Conglutin, a peanut seed protein, poses a problem of mixed chemistry. At this site, helices and loops place oily methionines among glutamines, glutamates and arginines. A binder has to cover the nonpolar surface without stranding polar groups that would otherwise be comfortable in water.

Target sequence: MRRERGRQGDSSSCERQVDRVNLKPCEQHIMQRIMGEQEQYDSYDIRSTRSSDQQQRCCDELNEMENTQRCMCEALQQIMENQCDRLQDRQMVQQFKRELMNLPQQCNFRAPQRCDLDVSGGRC

Starting nanobody: QVQLQESGGGLVQPGGSLRLSCAASGFIDDDSILSWVRQAPGEGREWVSSIILYLNMAWYADSVKGRFTIARDNVKNTLYLLMDSLKSDDTAVYYCAKLKAIGSVDGDNYWGQGTQVTVSS

The predicted pose of the binder on its target:
């Protein structure tokens, strides 16, 4: 029983499992929660999606991993890394991290006990 | 590397509407934060609205929420600002910009030339 490393024949690392899923809905969900609801017009407009719709899509994508619970921390780290340079200041970075720590329970997973969200690059 | 050109400004009465356009030339990657920023005479630059292309999400300054809409035509590589219920306080030069971070008008950003919007009776 091995966790993420390469196992005989099939098991993929958490890095590879995270690379195979689309984290965009999760990034949208967290950004919506820290920036608030936006926009309601059509045509050439960018329309905000309701938070519950983005949350459900995020949870569905995370469930596509082979072992979501084991790889949750790597998924959260990748979400943080993807958005960190876009966050205006340290306070917004901390808000993003708090929302990330809530995400597993929102999707009915256990929060990882040791998950360091201080990713390299930018102000993070 | 990217060049931004605004158009569509003009004179309008209070309560009126305008649509600003920003044509972008050159490559704009998914990580881009495309924005509208305005500057009234004698004032500093004020962030108005941004869109993160990768996330297909938009944000607005409180002063324009409910009245302005940012939009993008991906085929034409054009950013829009649809302005409704215009007030005299909206009078400014409006810039299309590629910002480094959401809401940040300081630092190494890319700017267009600006287009004048004047709201007066």
């Amino acid at each position: 029983m091995r966790r993420e490393r390469g196992r005989q024949g099939d098991s993929s690392s958490c890095e590879r499992q995270v690379d195979r899923v689309n984290l965009k809905p999760c990034e949208q969900h967290i950004m919506q929660r820290i920036m608030g609801e936006q926009e309601q017009y059509d045509s050439y407009d960018i329309r905000s999606t309701r938070s519950s719709d983005q949350q459900q899509r995020c949870c569905d994508e995370l469930n596509e991993m082979e072992n979501t619970q084991r790889c949750m921390c790597e998924a959260l780290q990748q979400i943080m890394e993807n958005q960190c340079d876009r966050l205006q200041d340290r306070q917004m970075v901390q808000q993003f991290k708090r929302e990330l720590m809530n995400l597993p329970q929102q999707c009915n997973f256990r929060a990882p006990q040791r998950c360091d969200l201080d990713v390299s690059g930018g102000r993070c | 590397q990217v060049q931004l050109q605004e158009s569509g400004g003009g004179l309008v009465q209070p309560g009126g509407s305008l649509r600003l356009s920003c044509a972008a030339s050159g490559f704009i990657d998914d990580d881009s934060i495309l924005s509208w920023v305005r500057q009234a005479p004698g004032e500093g630059r004020e962030w108005v609205s941004s869109i993160i292309l990768y996330l297909n999400m938009a944000w607005y300054a409180d002063s324009v929420k409910g009245r302005f809409t940012i939009a993008r035509d991906n085929v034409k590589n054009t950013l829009y600002l649809l302005m409704d219920s215009l007030k005299s306080d909206d009078t400014a030069v409006y810039y299309c910009a590629k910002l480094k971070a959401i809401g940040s008008v300081d630092g190494d950003n890319y700017w267009g030339q600006g287009t004048q919007v004047t709201v007066s009776s």

Residues are numbered sequentially along each chain, not by an antibody scheme. All structures and binding outcomes here are computed predictions, not measurements. Each candidate is compared with its parent, the best design so far.

What happens with asparagine in place of Asp31 in the binder's CDR1 loop, and methionine in place of Gly103 in CDR3?

Result: Predicted affinity increases, and this candidate becomes the parent. Position 31 gives up a salt bridge to target Arg86 but keeps its backbone hydrogen bond there. Gly103 only grazes target Gln88, whereas Met103 lies against target Met35, as binder Ile102 now does too. The added nonpolar contact may explain the gain, though the two mutations are not separated.

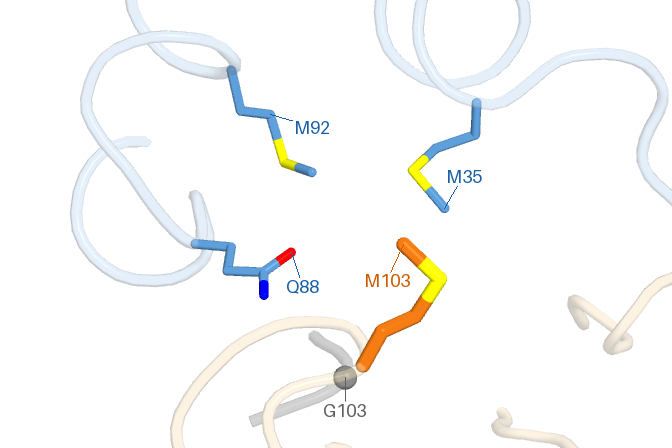
Methionine (orange) in place of Gly103 (gray), with target Met35, Gln88 and Met92 (blue). These views use one predicted model apiece and draw its polar contacts as dashes; a bond that most other predictions lack is treated as absent in the text.

How about tryptophan in place of Asn31, with aspartate in place of Ile102 in CDR3?

Result: The candidate probably scores below the parent, which stays. Ile102 touches target Met31, Met35 and Arg86, and pairs its backbone with that of Arg86. The mutant sits differently, with Asp102 bonding to target Asn63 and Trp31 against target Gln69, Arg70 and Pro112. A charge may suit the methionine patch poorly, but either mutation could drive the move.

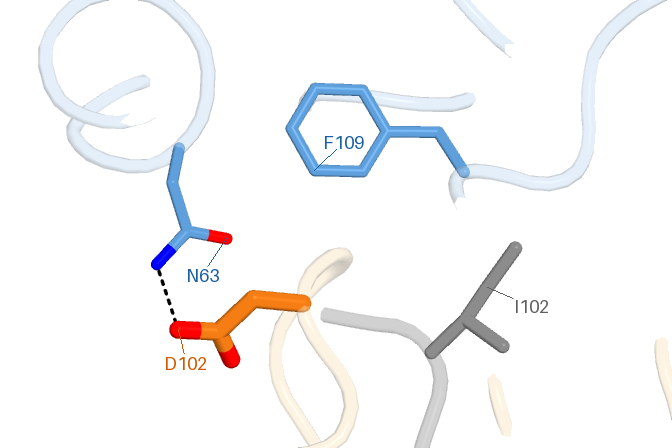
Aspartate in place of Ile102, with the old binder overlaid on the new pose beside target Asn63 and Phe109.

What does leucine in place of Ile52 do in CDR2?

Result: Predicted affinity is essentially unchanged, and the parent is kept. Both isomers rest against target Arg86, so either shape seems acceptable. Elsewhere, binder Asn56 gains contacts with target Gln40, Tyr41 and Asp42, while binder Ile102 loses its packing against Arg86.

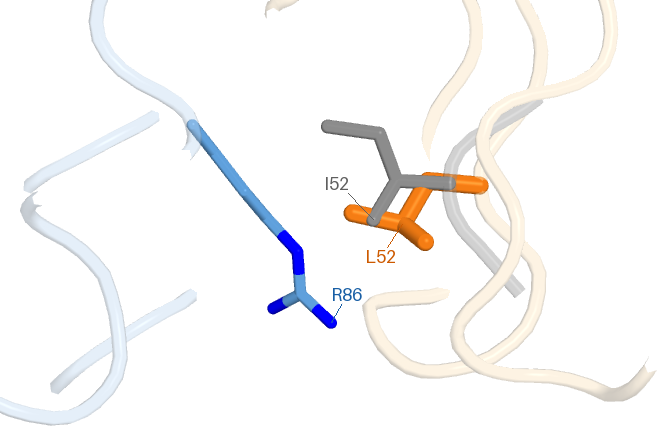
Leucine in place of Ile52, beside target Arg86.

What if CDR2 carries tryptophan in place of Tyr54 and alanine in place of Met57?

Result: This pair scores far below the parent and is dropped. Tyr54 lies against target Lys24 and Glu27 and hydrogen-bonds to both, while Met57 touches target Gln32. The mutant cannot be placed reliably. Losing the tyrosine hydroxyl and losing most of the methionine side chain are both plausible causes.

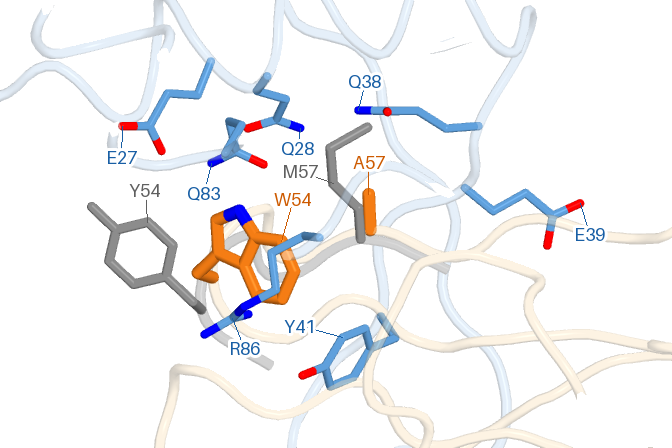
Tryptophan in place of Tyr54 and alanine in place of Met57, with target residues including Glu27, Gln28 and Gln38.

How does valine in place of Asn56 fare in the same loop?

Result: Predicted affinity decreases, so Asn56 stays. It touches target Tyr41 in the parent, but the mutant has no dependable pose to compare. Branched, nonpolar valine may be a poor fit for this loop's shape or polar surroundings.

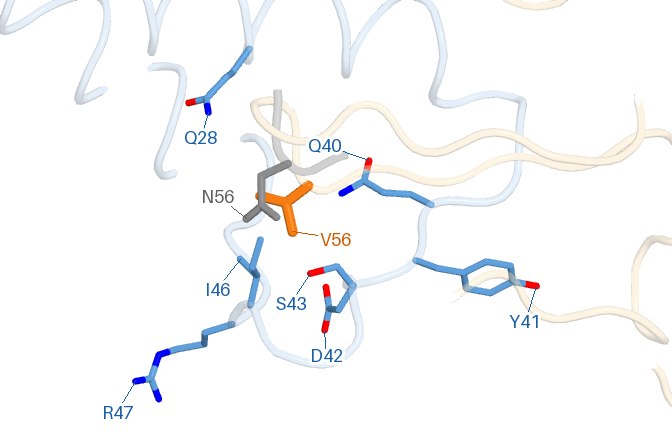
Valine in place of Asn56, near target Gln40, Tyr41 and Asp42.

What comes of serine in place of Met103?

Result: The candidate scores below the parent and is set aside. Methionine presses against target Met35, while serine only brushes target Met35 and Gln88. New backbone hydrogen bonds from CDR2 to target Gln40 and Tyr41 do not make up the difference, suggesting that methionine's nonpolar reach matters.

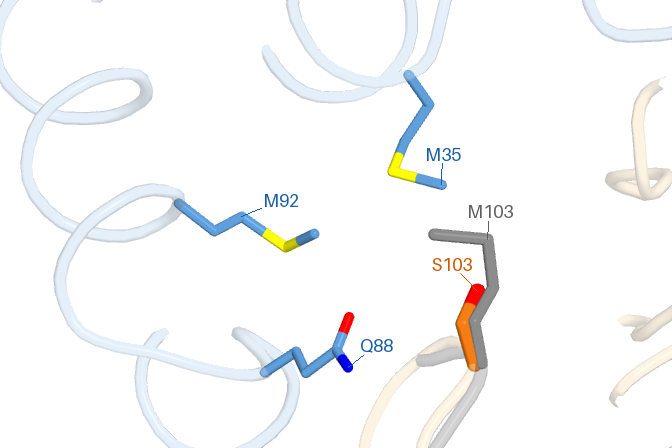
Serine in place of Met103, with target Met35, Gln88 and Met92.

And tyrosine in place of Ile33, in CDR1?

Result: It scores about level with the parent, which is retained. Either side chain touches target Arg86. Other contacts shift in ways that may cancel: binder Asn31 gains packing against Arg86 as binder Ile52 loses it, and CDR2 gains contacts with target Gln40 and Tyr41 as its Leu55 leaves target Glu27 and Met31.

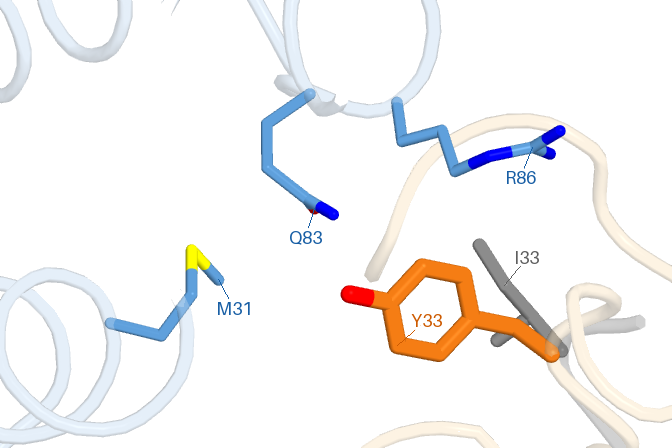
Tyrosine in place of Ile33, with target Met31, Gln83 and Arg86.

What about tryptophan in place of Ile33 together with glutamate in place of Ile102?

Result: Predicted affinity decreases sharply, and neither mutation is kept. Both isoleucines touch target Arg86, and Ile102 also covers target Met31 and Met35. No trustworthy pose emerges for the mutant. A carboxylate beside the methionines is again suspect, although the bulky tryptophan could also be responsible.

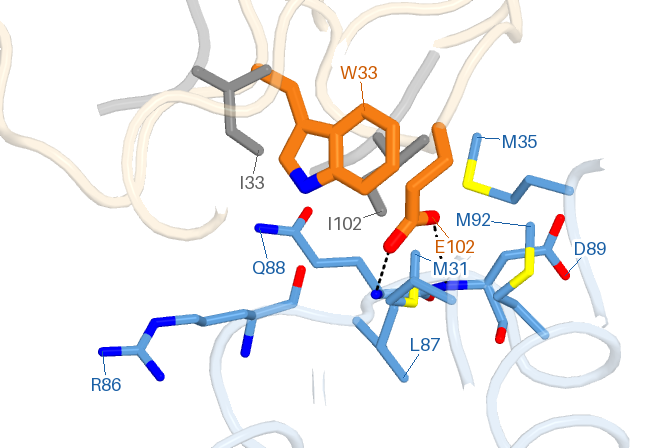
Glutamate in place of Ile102 and tryptophan in place of Ile33, near target Met31, Met35 and Arg86.

How does the binder respond to leucine in place of Met57?

Result: It scores below the parent, so methionine remains. Met57 touches target Gln32, and leucine adds target Gln28 and Gln38. Binder Asn56 gains bonds to target Gln40, while binder Leu55 loses target Met31. These contacts do not clearly explain the decline.

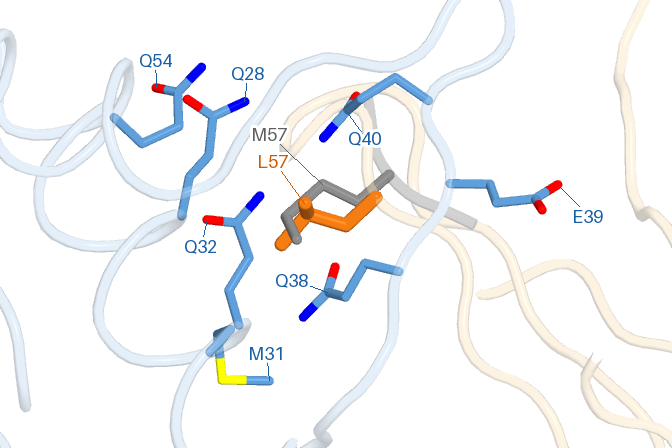
Leucine in place of Met57, near target Gln28, Met31, Gln32 and Gln38.

What follows from tryptophan in place of Asn56 plus serine in place of Met103?

Result: Predicted affinity decreases, and the parent stands. The original residues touch target Tyr41 and Met35 respectively, but the mutant's position is uncertain. Since Ser103 is unfavorable alone, the tryptophan's share is unclear.

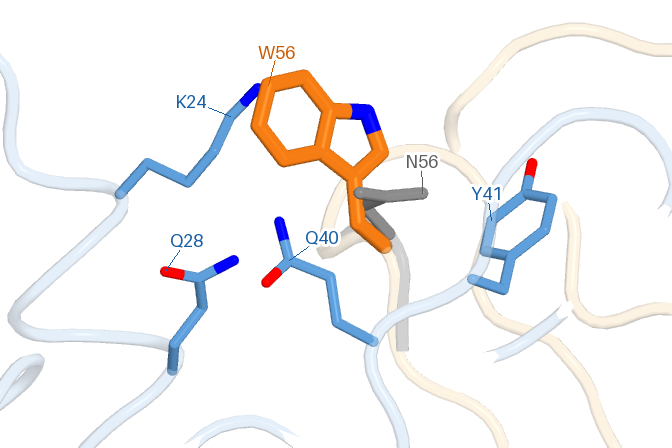
Tryptophan in place of Asn56, with target Lys24, Gln28, Gln40 and Tyr41.

What if CDR2 has lysine in place of Tyr54 and histidine in place of Ala58?

Result: The candidate scores far below the parent and is discarded. It yields no reliable pose. In the parent, Tyr54 hydrogen-bonds to target Lys24 and Glu27, and Ala58 skims target Gln38 and Glu39. Lysine could in principle pair with Glu27, but may be no substitute for a ring and hydroxyl. The histidine may contribute too.

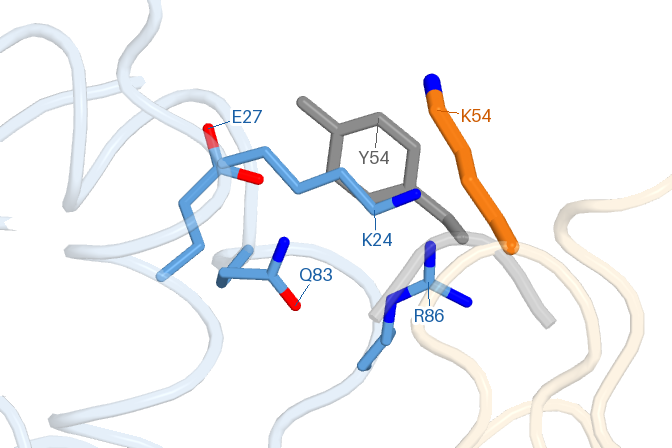
Lysine in place of Tyr54, with target Lys24, Glu27, Gln83 and Arg86.

How does valine in place of Ile33 compare?

Result: Predicted affinity increases, making this the new parent. Valine, one carbon smaller, still touches target Arg86. Binder Asn31 gains packing there, and binder Leu55 loses target Met31. Both shifts also occur with the neutral tyrosine mutation, so the contacts leave valine's advantage unexplained.

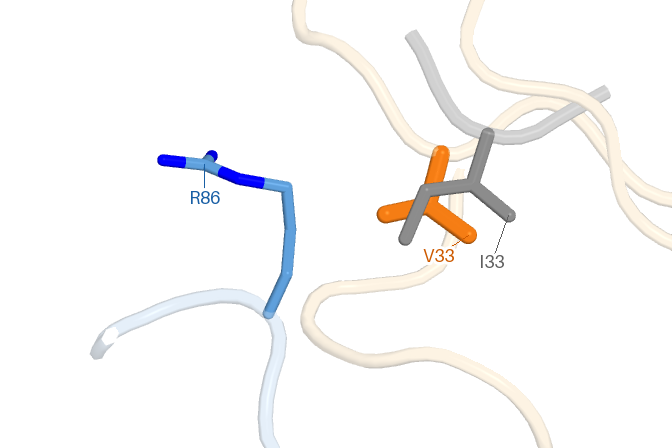
Valine in place of Ile33, beside target Arg86.

What does phenylalanine in place of Ala101 do in CDR3?

Result: The candidate scores above the parent and replaces it. Alanine touches target Arg86 and Gln88, and the ring extends that contact to target Leu87. Binder Ser104 now meets Gln88 and binder Leu55 regains target Met31, though some packing by CDR1 and CDR2 is lost. A broad, flat side chain plausibly covers this stretch more fully than a methyl group.

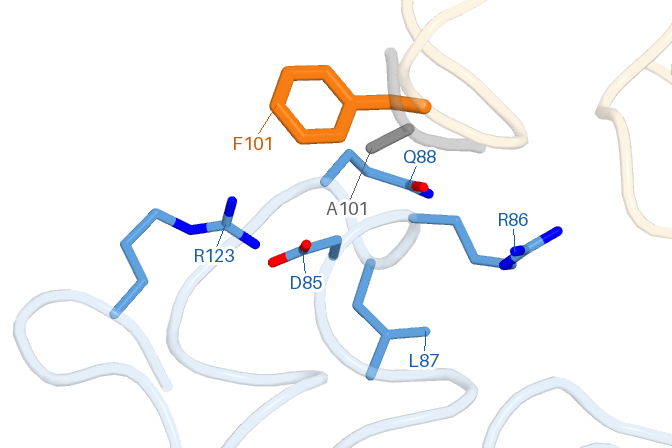
Phenylalanine in place of Ala101, near target Arg86, Leu87 and Gln88.

Next door, what about valine in place of Ile102?

Result: Predicted affinity decreases, and isoleucine stays. Valine preserves the packing against target Met35 and Arg86 and the backbone hydrogen bonds to target Arg86 and Gln88, while CDR2 contacts shift. With the local partners unchanged, the cause is not evident, although valine may fill the space less completely.

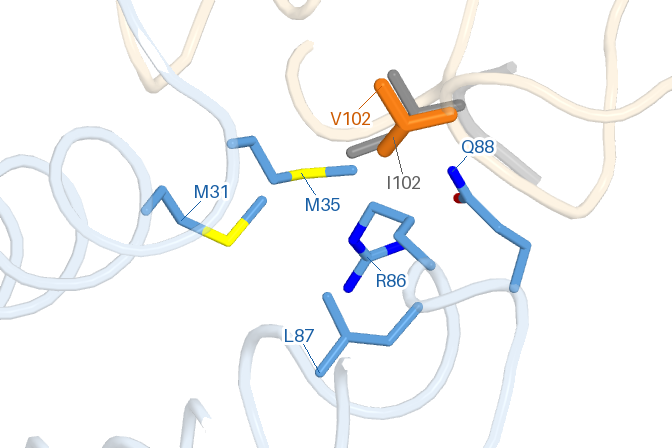
Valine in place of Ile102, near target Met31, Met35, Arg86 and Gln88.

What happens with tyrosine in place of Trp59 in CDR2 and asparagine in place of Met103?

Result: Scoring far below the parent, the pair is rejected. Trp59 covers target Met35 and Gln38, and Met103 covers target Met35 and Gln88. The mutant has no convincing pose. Both replacements are smaller and more polar, so together they may strip Met35 of its nonpolar partners.

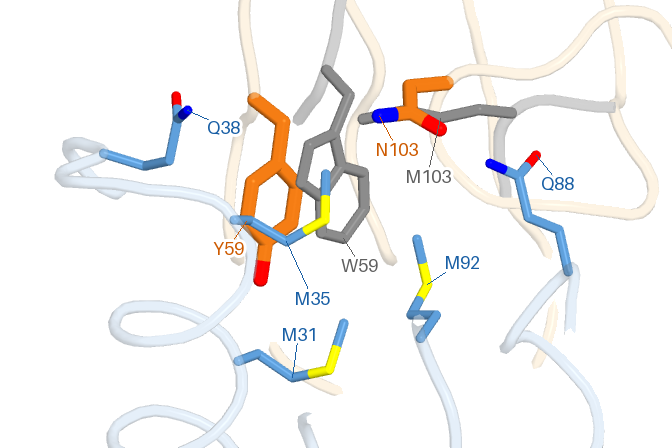
Asparagine in place of Met103 and tyrosine in place of Trp59, near target Met35, Gln38 and Gln88.

How about aspartate in place of Asn31, with arginine in place of Met103?

Result: Predicted affinity decreases, so the parent is kept. Asp31 restores the salt bridge to target Arg86. Arg103 still touches target Met35 and Gln88, trading a backbone hydrogen bond to Gln88 for a bond to the backbone of Met35. Meanwhile, binder Leu55 loses its packing against target Glu27, Gln28 and Met31. That loss, or a charge beside Met35, may outweigh the new bonds.

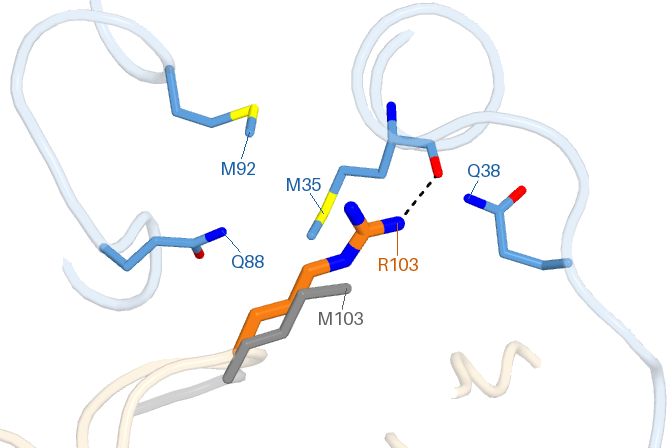
Arginine in place of Met103, with target Met35, Gln38, Gln88 and Met92.

The best design carries Asn31, Val33, Phe101 and Met103. It scores far above the starting nanobody, and its interface is predicted with confidence.

Final sequence: QVQLQESGGGLVQPGGSLRLSCAASGFIDDNSVLSWVRQAPGEGREWVSSIILYLNMAWYADSVKGRFTIARDNVKNTLYLLMDSLKSDDTAVYYCAKLKFIMSVDGDNYWGQGTQVTVSS

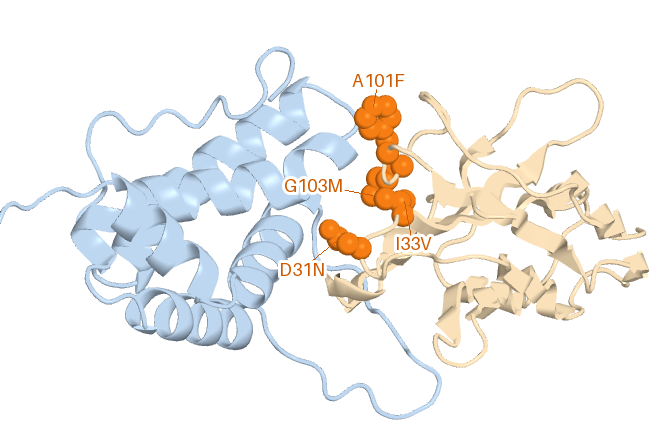
The final complex, with the target pale blue, the binder pale orange and side chains that differ from the start as orange spheres.

For this target, the predictions favor substantial nonpolar side chains in CDR3: an aromatic ring at 101 against target Arg86, Leu87 and Gln88, and isoleucine at 102 and methionine at 103 against target Met35, alongside Trp59 from CDR2. Target Arg86 is held by backbone hydrogen bonds and packing, with valine the preferred residue tried at binder position 33, and a salt bridge to it appears dispensable. In CDR2, the favored design keeps the ring and hydroxyl of Tyr54 at target Lys24 and Glu27, a small polar Asn56, and nonpolar Leu55 and Met57 over target Met31.

The predictions argue against shortening the binder's side chains at 102 and 103. They also disfavor charges there and replacements of Tyr54 or Trp59, although that evidence comes only from paired mutations.